Fitting antibody loops to a bacterial HicA toxin

This site on a bacterial HicA family toxin, from a type II toxin-antitoxin system, poses a problem of mixed chemistry. Nonpolar proline, isoleucine and leucine lie near serine, arginine and exposed backbone, so an antibody must cover greasy surface while supplying partners for the polar groups it shields from water.

Target sequence: MPKNIPSLKPKELIKLLEQAGCTFHREGKGDHCLYTREVDGKRRVVPIYMGAREMSPGYVLRIFRQFGFTDEEVESLLS

Starting antibody Fv: VH: QVQLVQSGAEVKKPGASVKVSCKAFGYTSTSYYMHWVRQAPGQGLEWVGWIDIDSGNTNYAQKFQGRVTMTRDTSISTAYMELSRLRSDDTAVYYCARTIPGTDYLDIWGQGTMVTVSS VL: DIQMTQSPSSVSASVGDRVTIACRASESISILLNWYQQRPGKAPQLLIYAAKYLQSGVPSRFSGSGSGTDFTLTINSLQPEDFATYYCQQSYNTPWTFGGGTKLEIK

Modelled complex:
Amino acid sequence: MPKNIPSLKPKELIKLLEQAGCTFHREGKGDHCLYTREVDGKRRVVPIYMGAREMSPGYVLRIFRQFGFTDEEVESLLS
Amino acid sequence: QVQLVQSGAEVKKPGASVKVSCKAFGYTSTSYYMHWVRQAPGQGLEWVGWIDIDSGNTNYAQKFQGRVTMTRDTSISTAYMELSRLRSDDTAVYYCARTIPGTDYLDIWGQGTMVTVSS
Amino acid sequence: DIQMTQSPSSVSASVGDRVTIACRASESISILLNWYQQRPGKAPQLLIYAAKYLQSGVPSRFSGSGSGTDFTLTINSLQPEDFATYYCQQSYNTPWTFGGGTKLEIK
């Protein structure tokens, strides 16, 4: 269970995702970029909204969950 | 300036259906969620569900599953909530509210639509 | 579903007072707790998101704190326009759920 989830700028979220093994895929619609993560032989493709000055903690958690990170993994990545 | 404007009050009989509209002004992107929240007279707030305006995918609270349908028409920037098989305890003000892209909270709300269900 | 319990259900206070409202979740929701203000006859308005961040345009006399299951909204130096009903709401899991509300009345 993540105790503290930060508000992040898009580039800060991307940096954490890249450190955790996510890679840029392509640009998407409406200021979104698509990133991918391969885990357990499955490829997850997640659109990330890049147009905000800062992303809310709830949005940040939702993005990590869409990539298949467990809450324990998210806690570790955000600590 | 973003604004959500809802359709007018409705009076319905038990067993009927109602469809409430919510038109967005001042924002042209379809990359957002529209939520519906209701409030019975003198009562608190109750989340009905959301629709992803871009994809049309929905998520409904279990108590409304099977009775609620949320749709949208992106060409006129309008979201809809239809509630069927109405009963008297569905009497409430129904609000639309949206999340701003990149957020997970309801910062912009419509003015509310009173739906009265009476026999 | 995650139940949200607010206390007190109502509070009577005077302009200039400090008021504290509690919200408890039935299970941990991390920091994903929002606060809304509803003036009579109006739609709710967001005050605070993620437990402690003030929405743009919200006066600094409002503050929030907490994580896990226990959360607090504090209003310092109460103003006439603050007499309203306040709701907490969790965004951790669907269905999103609200507390029962706290009605703040002028003494």

All structures and binding outcomes here are computed predictions, not measurements. Numbering is sequential along each chain, and antibody residues are labelled VH or VL.

At the start, the VH CDR-H3 loop gathers around target Ser56, VL CDR-L1 covers target Ile5 and Pro57, and VL Tyr92 reaches target Arg65. Each design is built on and compared with the baseline, the best design so far.

With VH glycine 102 to leucine, predicted affinity falls far below the baseline. The glycine makes a backbone-to-backbone hydrogen bond with target Ser56, whereas the variant cannot be placed reliably. Glycine allows backbone angles that other residues resist, and this loop may need that freedom.

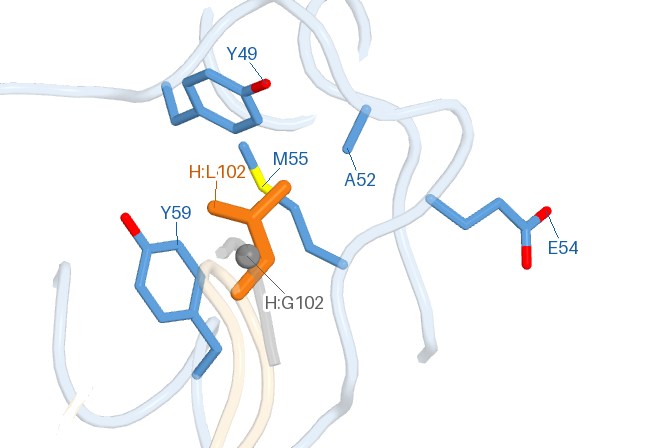
VH glycine 102 to leucine, with the old residue gray, the new orange, and target residues including Tyr49, Met55 and Tyr59 blue. Only one of the repeated predictions is pictured each time, with dashes for its possible hydrogen bonds; the text follows the consensus of the predictions, so the two can differ.

VL isoleucine 31 to tyrosine sends modelled binding sharply down. The isoleucine rests against target Ile5 and Pro57, and no dependable complex emerges with tyrosine. A broad ring with a polar tip may fit this nonpolar patch poorly.

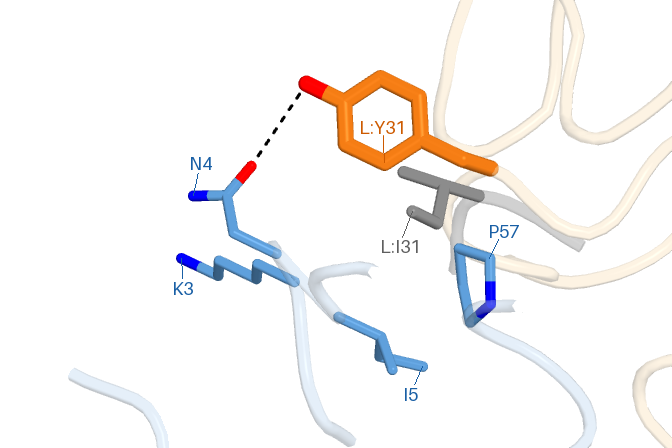
VL isoleucine 31 to tyrosine, near target Lys3, Ile5 and Pro57.

Given VH tyrosine 105 to histidine and VL serine 30 to arginine, expected binding is greatly diminished. The tyrosine lies against target Ser56, and the serine hydrogen-bonds to the backbone of target Pro2. The new contacts are uncertain, and either substitution could be responsible.

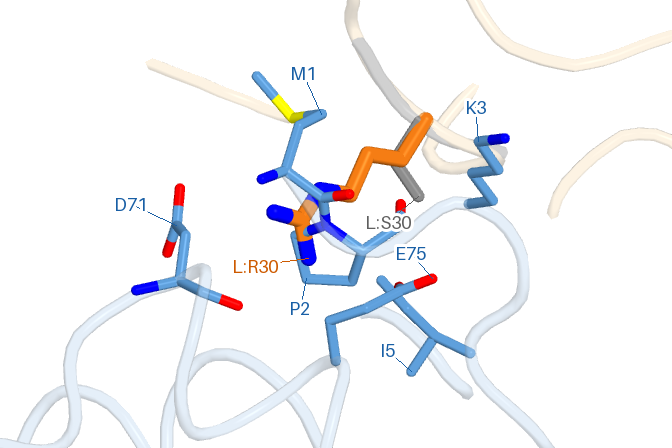
VL serine 30 to arginine, overlaid on the baseline pose near target Met1, Pro2 and Lys3.

For VH proline 101 to leucine with VH glycine 102 to glutamine, the prediction is a loss of affinity. The original pair touches target Tyr49 and bonds to target Ser56, but the variant has no trustworthy placement. Replacing a rigid residue and a flexible one together may reshape the loop.

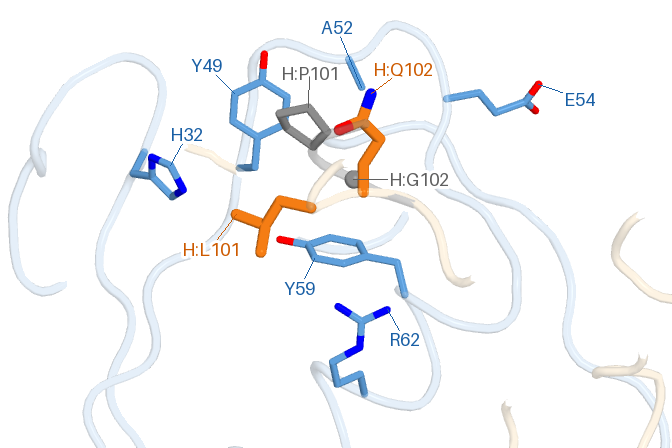
VH proline 101 to leucine and glycine 102 to glutamine, near target His32, Tyr49 and Tyr59.

The computed effect of VH glycine 102 to proline with VL serine 30 to glycine is much weaker engagement. Both original residues hydrogen-bond to target backbone. No reliable structure shows what follows, although proline lacks a backbone amide hydrogen and glycine lacks serine's hydroxyl, so either bond could suffer.

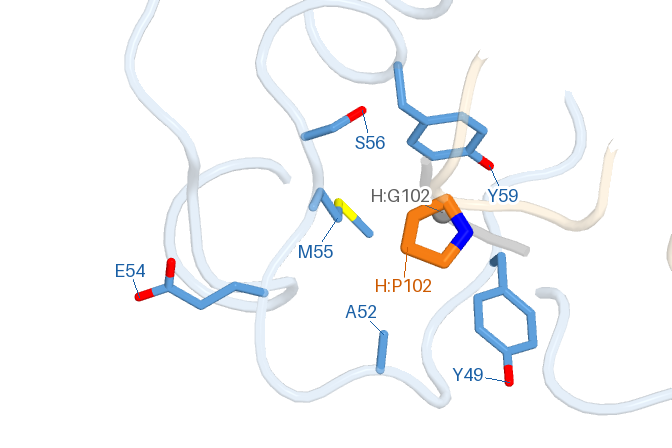
VH glycine 102 to proline, near target Tyr49, Met55 and Ser56.

The design with VH threonine 103 to methionine and VL asparagine 93 to glutamine is predicted to bind far worse and is dropped. The threonine sits against target Ser56, while the asparagine only grazes target Arg65. Both replacements are longer and might crowd the interface, but their positions are unresolved.

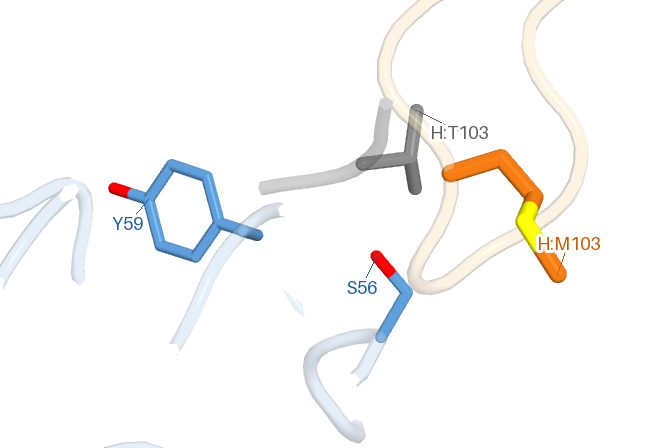
VH threonine 103 to methionine, beside target Ser56 and Tyr59.

With VH threonine 103 to isoleucine, predicted affinity roughly matches the baseline, which stays unchanged. Packing against target Ser56 gives way to a hydrogen bond from the isoleucine's backbone to target Arg62. VH Pro101 also gains contact with target His32, and the VH Gly102 backbone adds a bond to target Ser56. Isoleucine branches next to the backbone as threonine does, which may explain the tolerance.

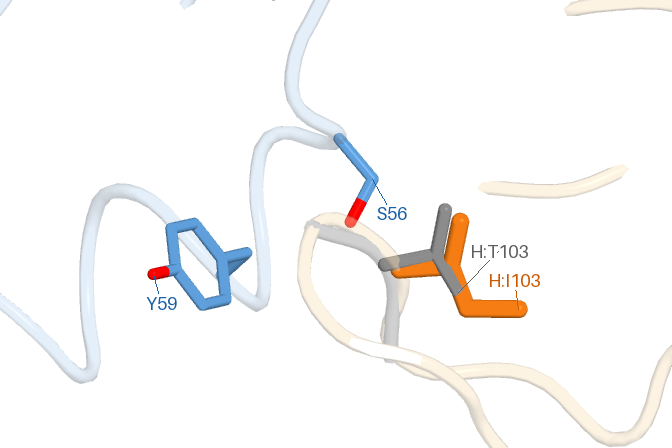
VH threonine 103 to isoleucine, beside target Ser56 and Tyr59.

VH aspartate 104 to tyrosine with VL leucine 32 to valine takes modelled binding steeply down. The aspartate bonds through its backbone to target Ser56 and touches target Gly58, while the leucine covers target Ile5, Pro57 and Gly58. The variant finds no convincing placement, perhaps because of tyrosine's bulk, valine's shorter reach, or both.

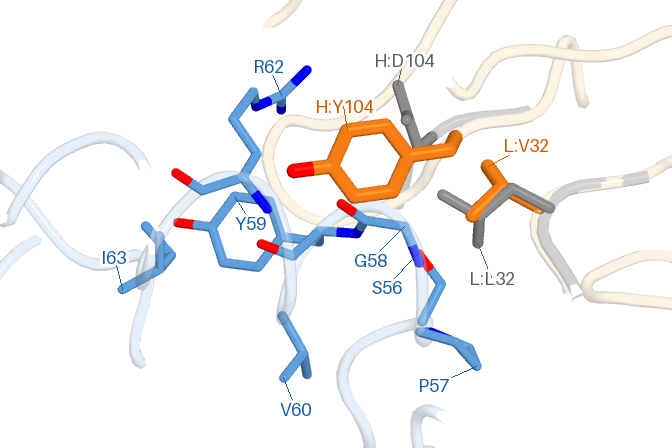
VH aspartate 104 to tyrosine and VL leucine 32 to valine, overlaid on the baseline pose near target Ser56, Pro57 and Gly58.

Given VL leucine 32 to isoleucine, expected binding is improved, and this becomes the baseline. Both side chains contact target Ile5, Pro57 and Gly58, so the contacts alone do not explain the gain. Moving the branch point preserves size and nonpolar character, and may give a snugger fit.

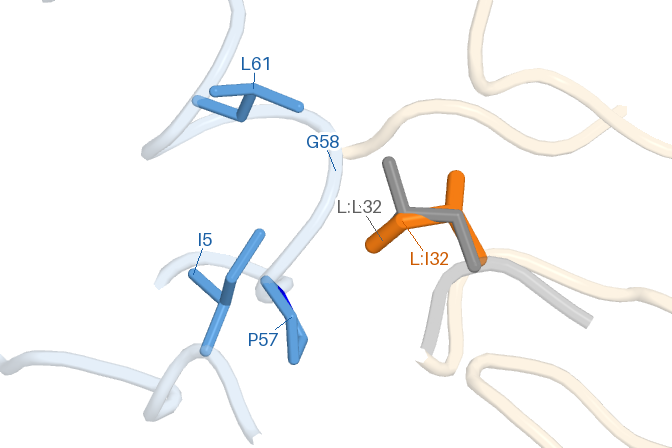
VL leucine 32 to isoleucine, among target Ile5, Pro57, Gly58 and Leu61.

For VL serine 30 to arginine with VL isoleucine 31 to tyrosine, the prediction is a large loss of affinity. In this baseline the serine bonds to the backbone of target Pro2 and Lys3, and the isoleucine meets target Pro57. The new arrangement is uncertain, but the tyrosine fares badly alone and may suffice to explain the loss.

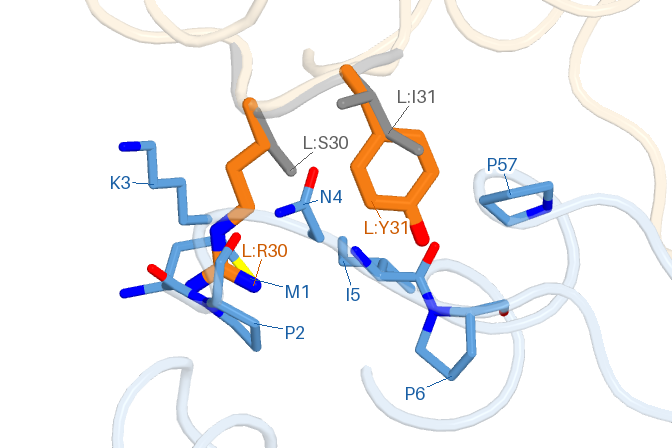
VL serine 30 to arginine and isoleucine 31 to tyrosine, overlaid on the baseline pose near target Pro2, Lys3 and Pro57.

The computed effect of VL isoleucine 32 to proline is greatly reduced engagement. Isoleucine spans target Ile5, Pro57 and Gly58, whereas proline yields no credible complex. Its ring probably reaches less of the patch and may distort the loop backbone.

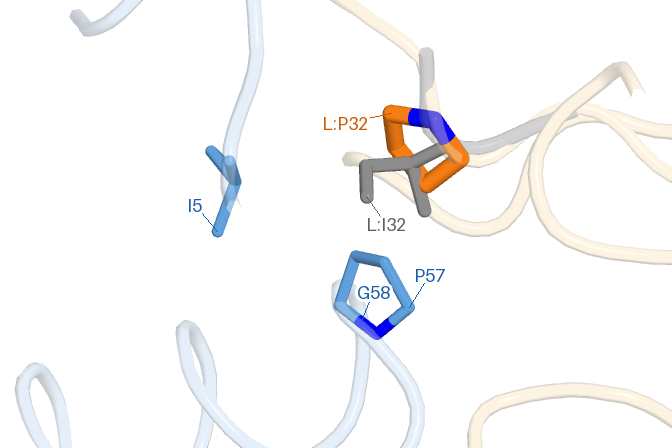
VL isoleucine 32 to proline, overlaid on the baseline pose beside target Ile5, Pro57 and Gly58.

The VL tyrosine 92 to arginine design is predicted to bind far worse and is set aside. Tyrosine lies against target Met1 and Leu61, with its backbone bonded to target Arg65. The variant's geometry is unclear, but it would lose the aromatic surface and could bring like charges together.

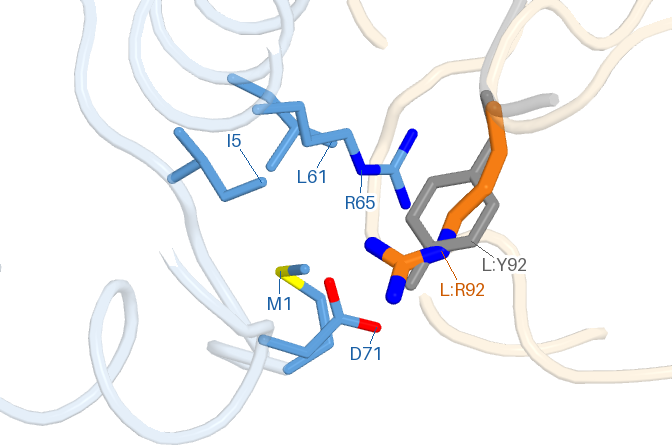
VL tyrosine 92 to arginine, overlaid on the baseline pose near target Met1, Ile5, Leu61 and Arg65.

With VH serine 31 to leucine and VL tyrosine 92 to arginine, predicted affinity decreases sharply. The serine touches target His32 and the tyrosine covers target Met1 and Leu61, but neither replacement can be located reliably. Because the arginine is damaging alone, this says little about the leucine.

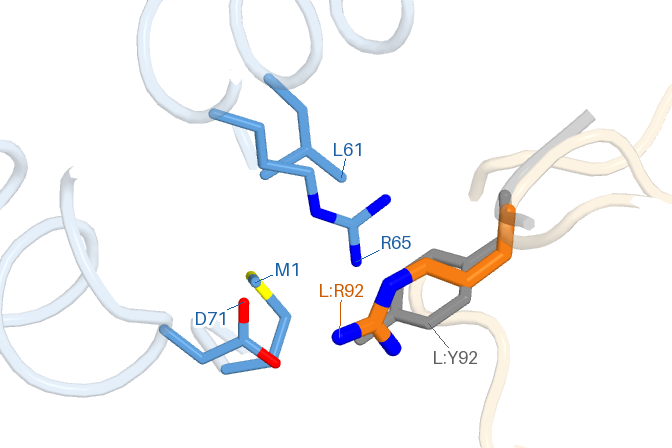
VL tyrosine 92 to arginine, overlaid on the baseline pose near target Leu61, Arg65 and Asp71.

VH aspartate 104 to glycine brings modelled binding far down. In this baseline, aspartate hydrogen-bonds to target Ser56 through both backbone and side chain, and touches target Gly58. Glycine gives no settled complex, plausibly because it removes the carboxylate and loosens the loop.

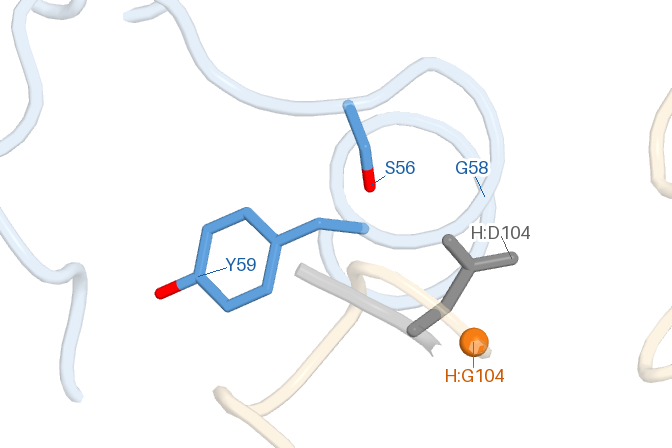
VH aspartate 104 to glycine, overlaid on the baseline pose beside target Ser56, Gly58 and Tyr59.

Given VH aspartate 107 to glycine and VL serine 30 to threonine, expected binding is greatly improved, and both enter the baseline. VH position 107 has no consistent target contact before or after. The threonine only brushes target Met1, Pro2, Lys3 and Ile5, without serine's bonds to the target backbone. These contacts do not explain the gain. A change in loop shape is possible, but neither substitution can be credited alone.

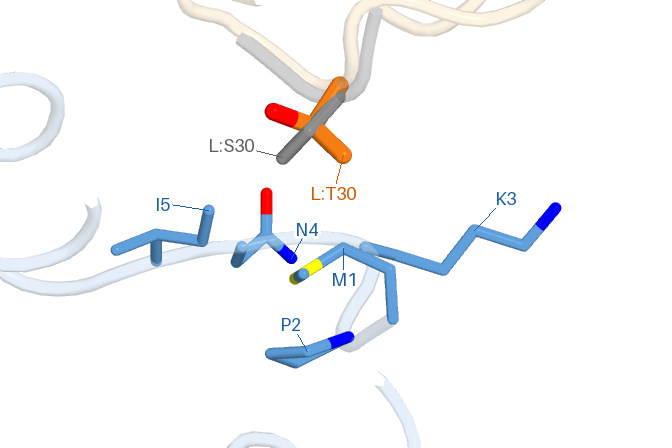
VL serine 30 to threonine, near target Met1, Pro2, Lys3 and Ile5.

For VH glycine 102 to tyrosine with VL threonine 30 to isoleucine, the prediction is a large loss of affinity. The tyrosine keeps the backbone bond to target Ser56 and adds packing against target Tyr49, Ala52, Met55 and Tyr59. The isoleucine settles against target Pro2, Lys3 and Ile5, and VL Tyr92 gains a bond to target Asp71. However, VH Ser31 loses its packing against target His32, as do VH Pro101 against target Tyr49 and VL Tyr49 against target Ser56. New local contacts may thus come at the expense of the wider fit.

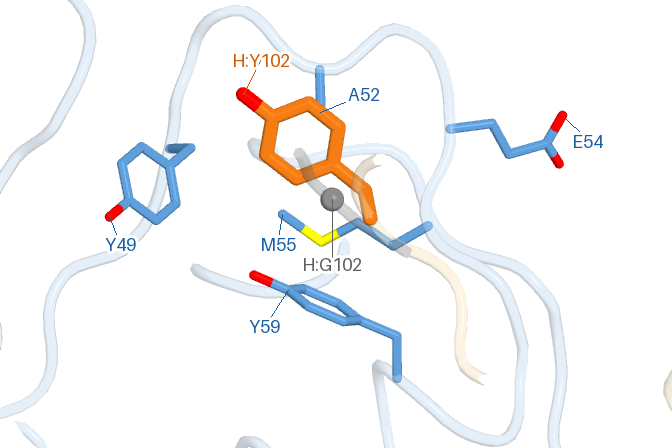
VH glycine 102 to tyrosine, among target Tyr49, Ala52, Met55 and Tyr59.

The computed effect of VH serine 31 to isoleucine with VH tyrosine 33 to glutamine is improved engagement, and both are kept. Isoleucine retains serine's packing against target His32 and Pro47, though the backbone hydrogen bond to that histidine disappears. VH position 33 trades a glancing contact with target Gln66 for another with target Arg62. A larger nonpolar side chain may suit the histidine and proline rings, but its contribution is not isolated.

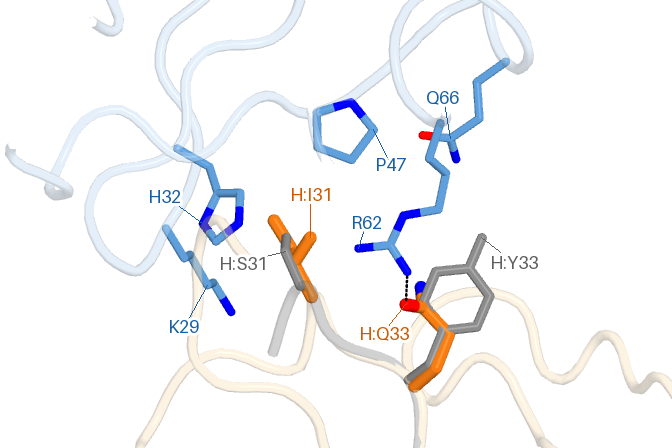
VH serine 31 to isoleucine and tyrosine 33 to glutamine, near target His32, Pro47, Arg62 and Gln66.

This design is the best overall, with a confidently modelled interface and predicted binding far better than at the start. It carries VH Ile31, Gln33 and Gly107, together with VL Thr30 and Ile32.

Final sequence: VH: QVQLVQSGAEVKKPGASVKVSCKAFGYTSTIYQMHWVRQAPGQGLEWVGWIDIDSGNTNYAQKFQGRVTMTRDTSISTAYMELSRLRSDDTAVYYCARTIPGTDYLGIWGQGTMVTVSS VL: DIQMTQSPSSVSASVGDRVTIACRASESITIILNWYQQRPGKAPQLLIYAAKYLQSGVPSRFSGSGSGTDFTLTINSLQPEDFATYYCQQSYNTPWTFGGGTKLEIK

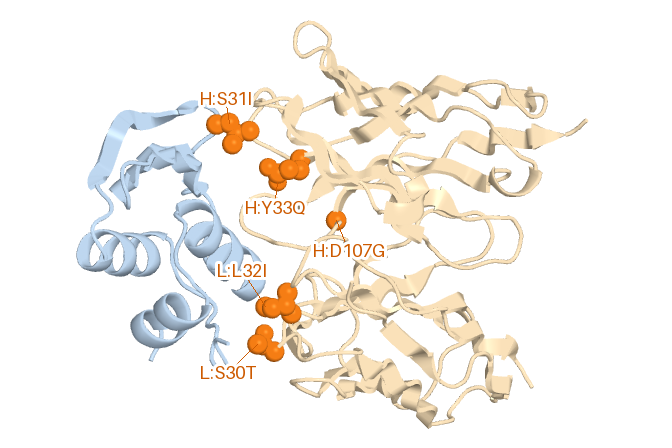
The whole final complex, with the target pale blue, the antibody pale orange, and side chains that differ from the start as orange spheres.

The predictions favor an interface centred on target Ser56, Pro57 and Gly58. On the polar side, they favor keeping VH Gly102 and Asp104 for hydrogen bonding, with VH Pro101 against target Tyr49 and a branched threonine or isoleucine at VH position 103. On the nonpolar side, they favor isoleucine at VL positions 31 and 32 over target Pro57, and aromatic VL Tyr92 against target Met1 and Leu61.

Around that core, the predictions support VL Thr30 paired with VH Gly107, and VH Ile31 paired with VH Gln33. They argue against replacing VH Gly102 or Asp104, and against tyrosine at VL position 31, proline at VL position 32 or arginine at VL position 92. Arginine at VL position 30 is suspect, though seen only in combinations. Overall, they favor modest changes of shape at the centre over added bulk, even where bulk creates new contacts.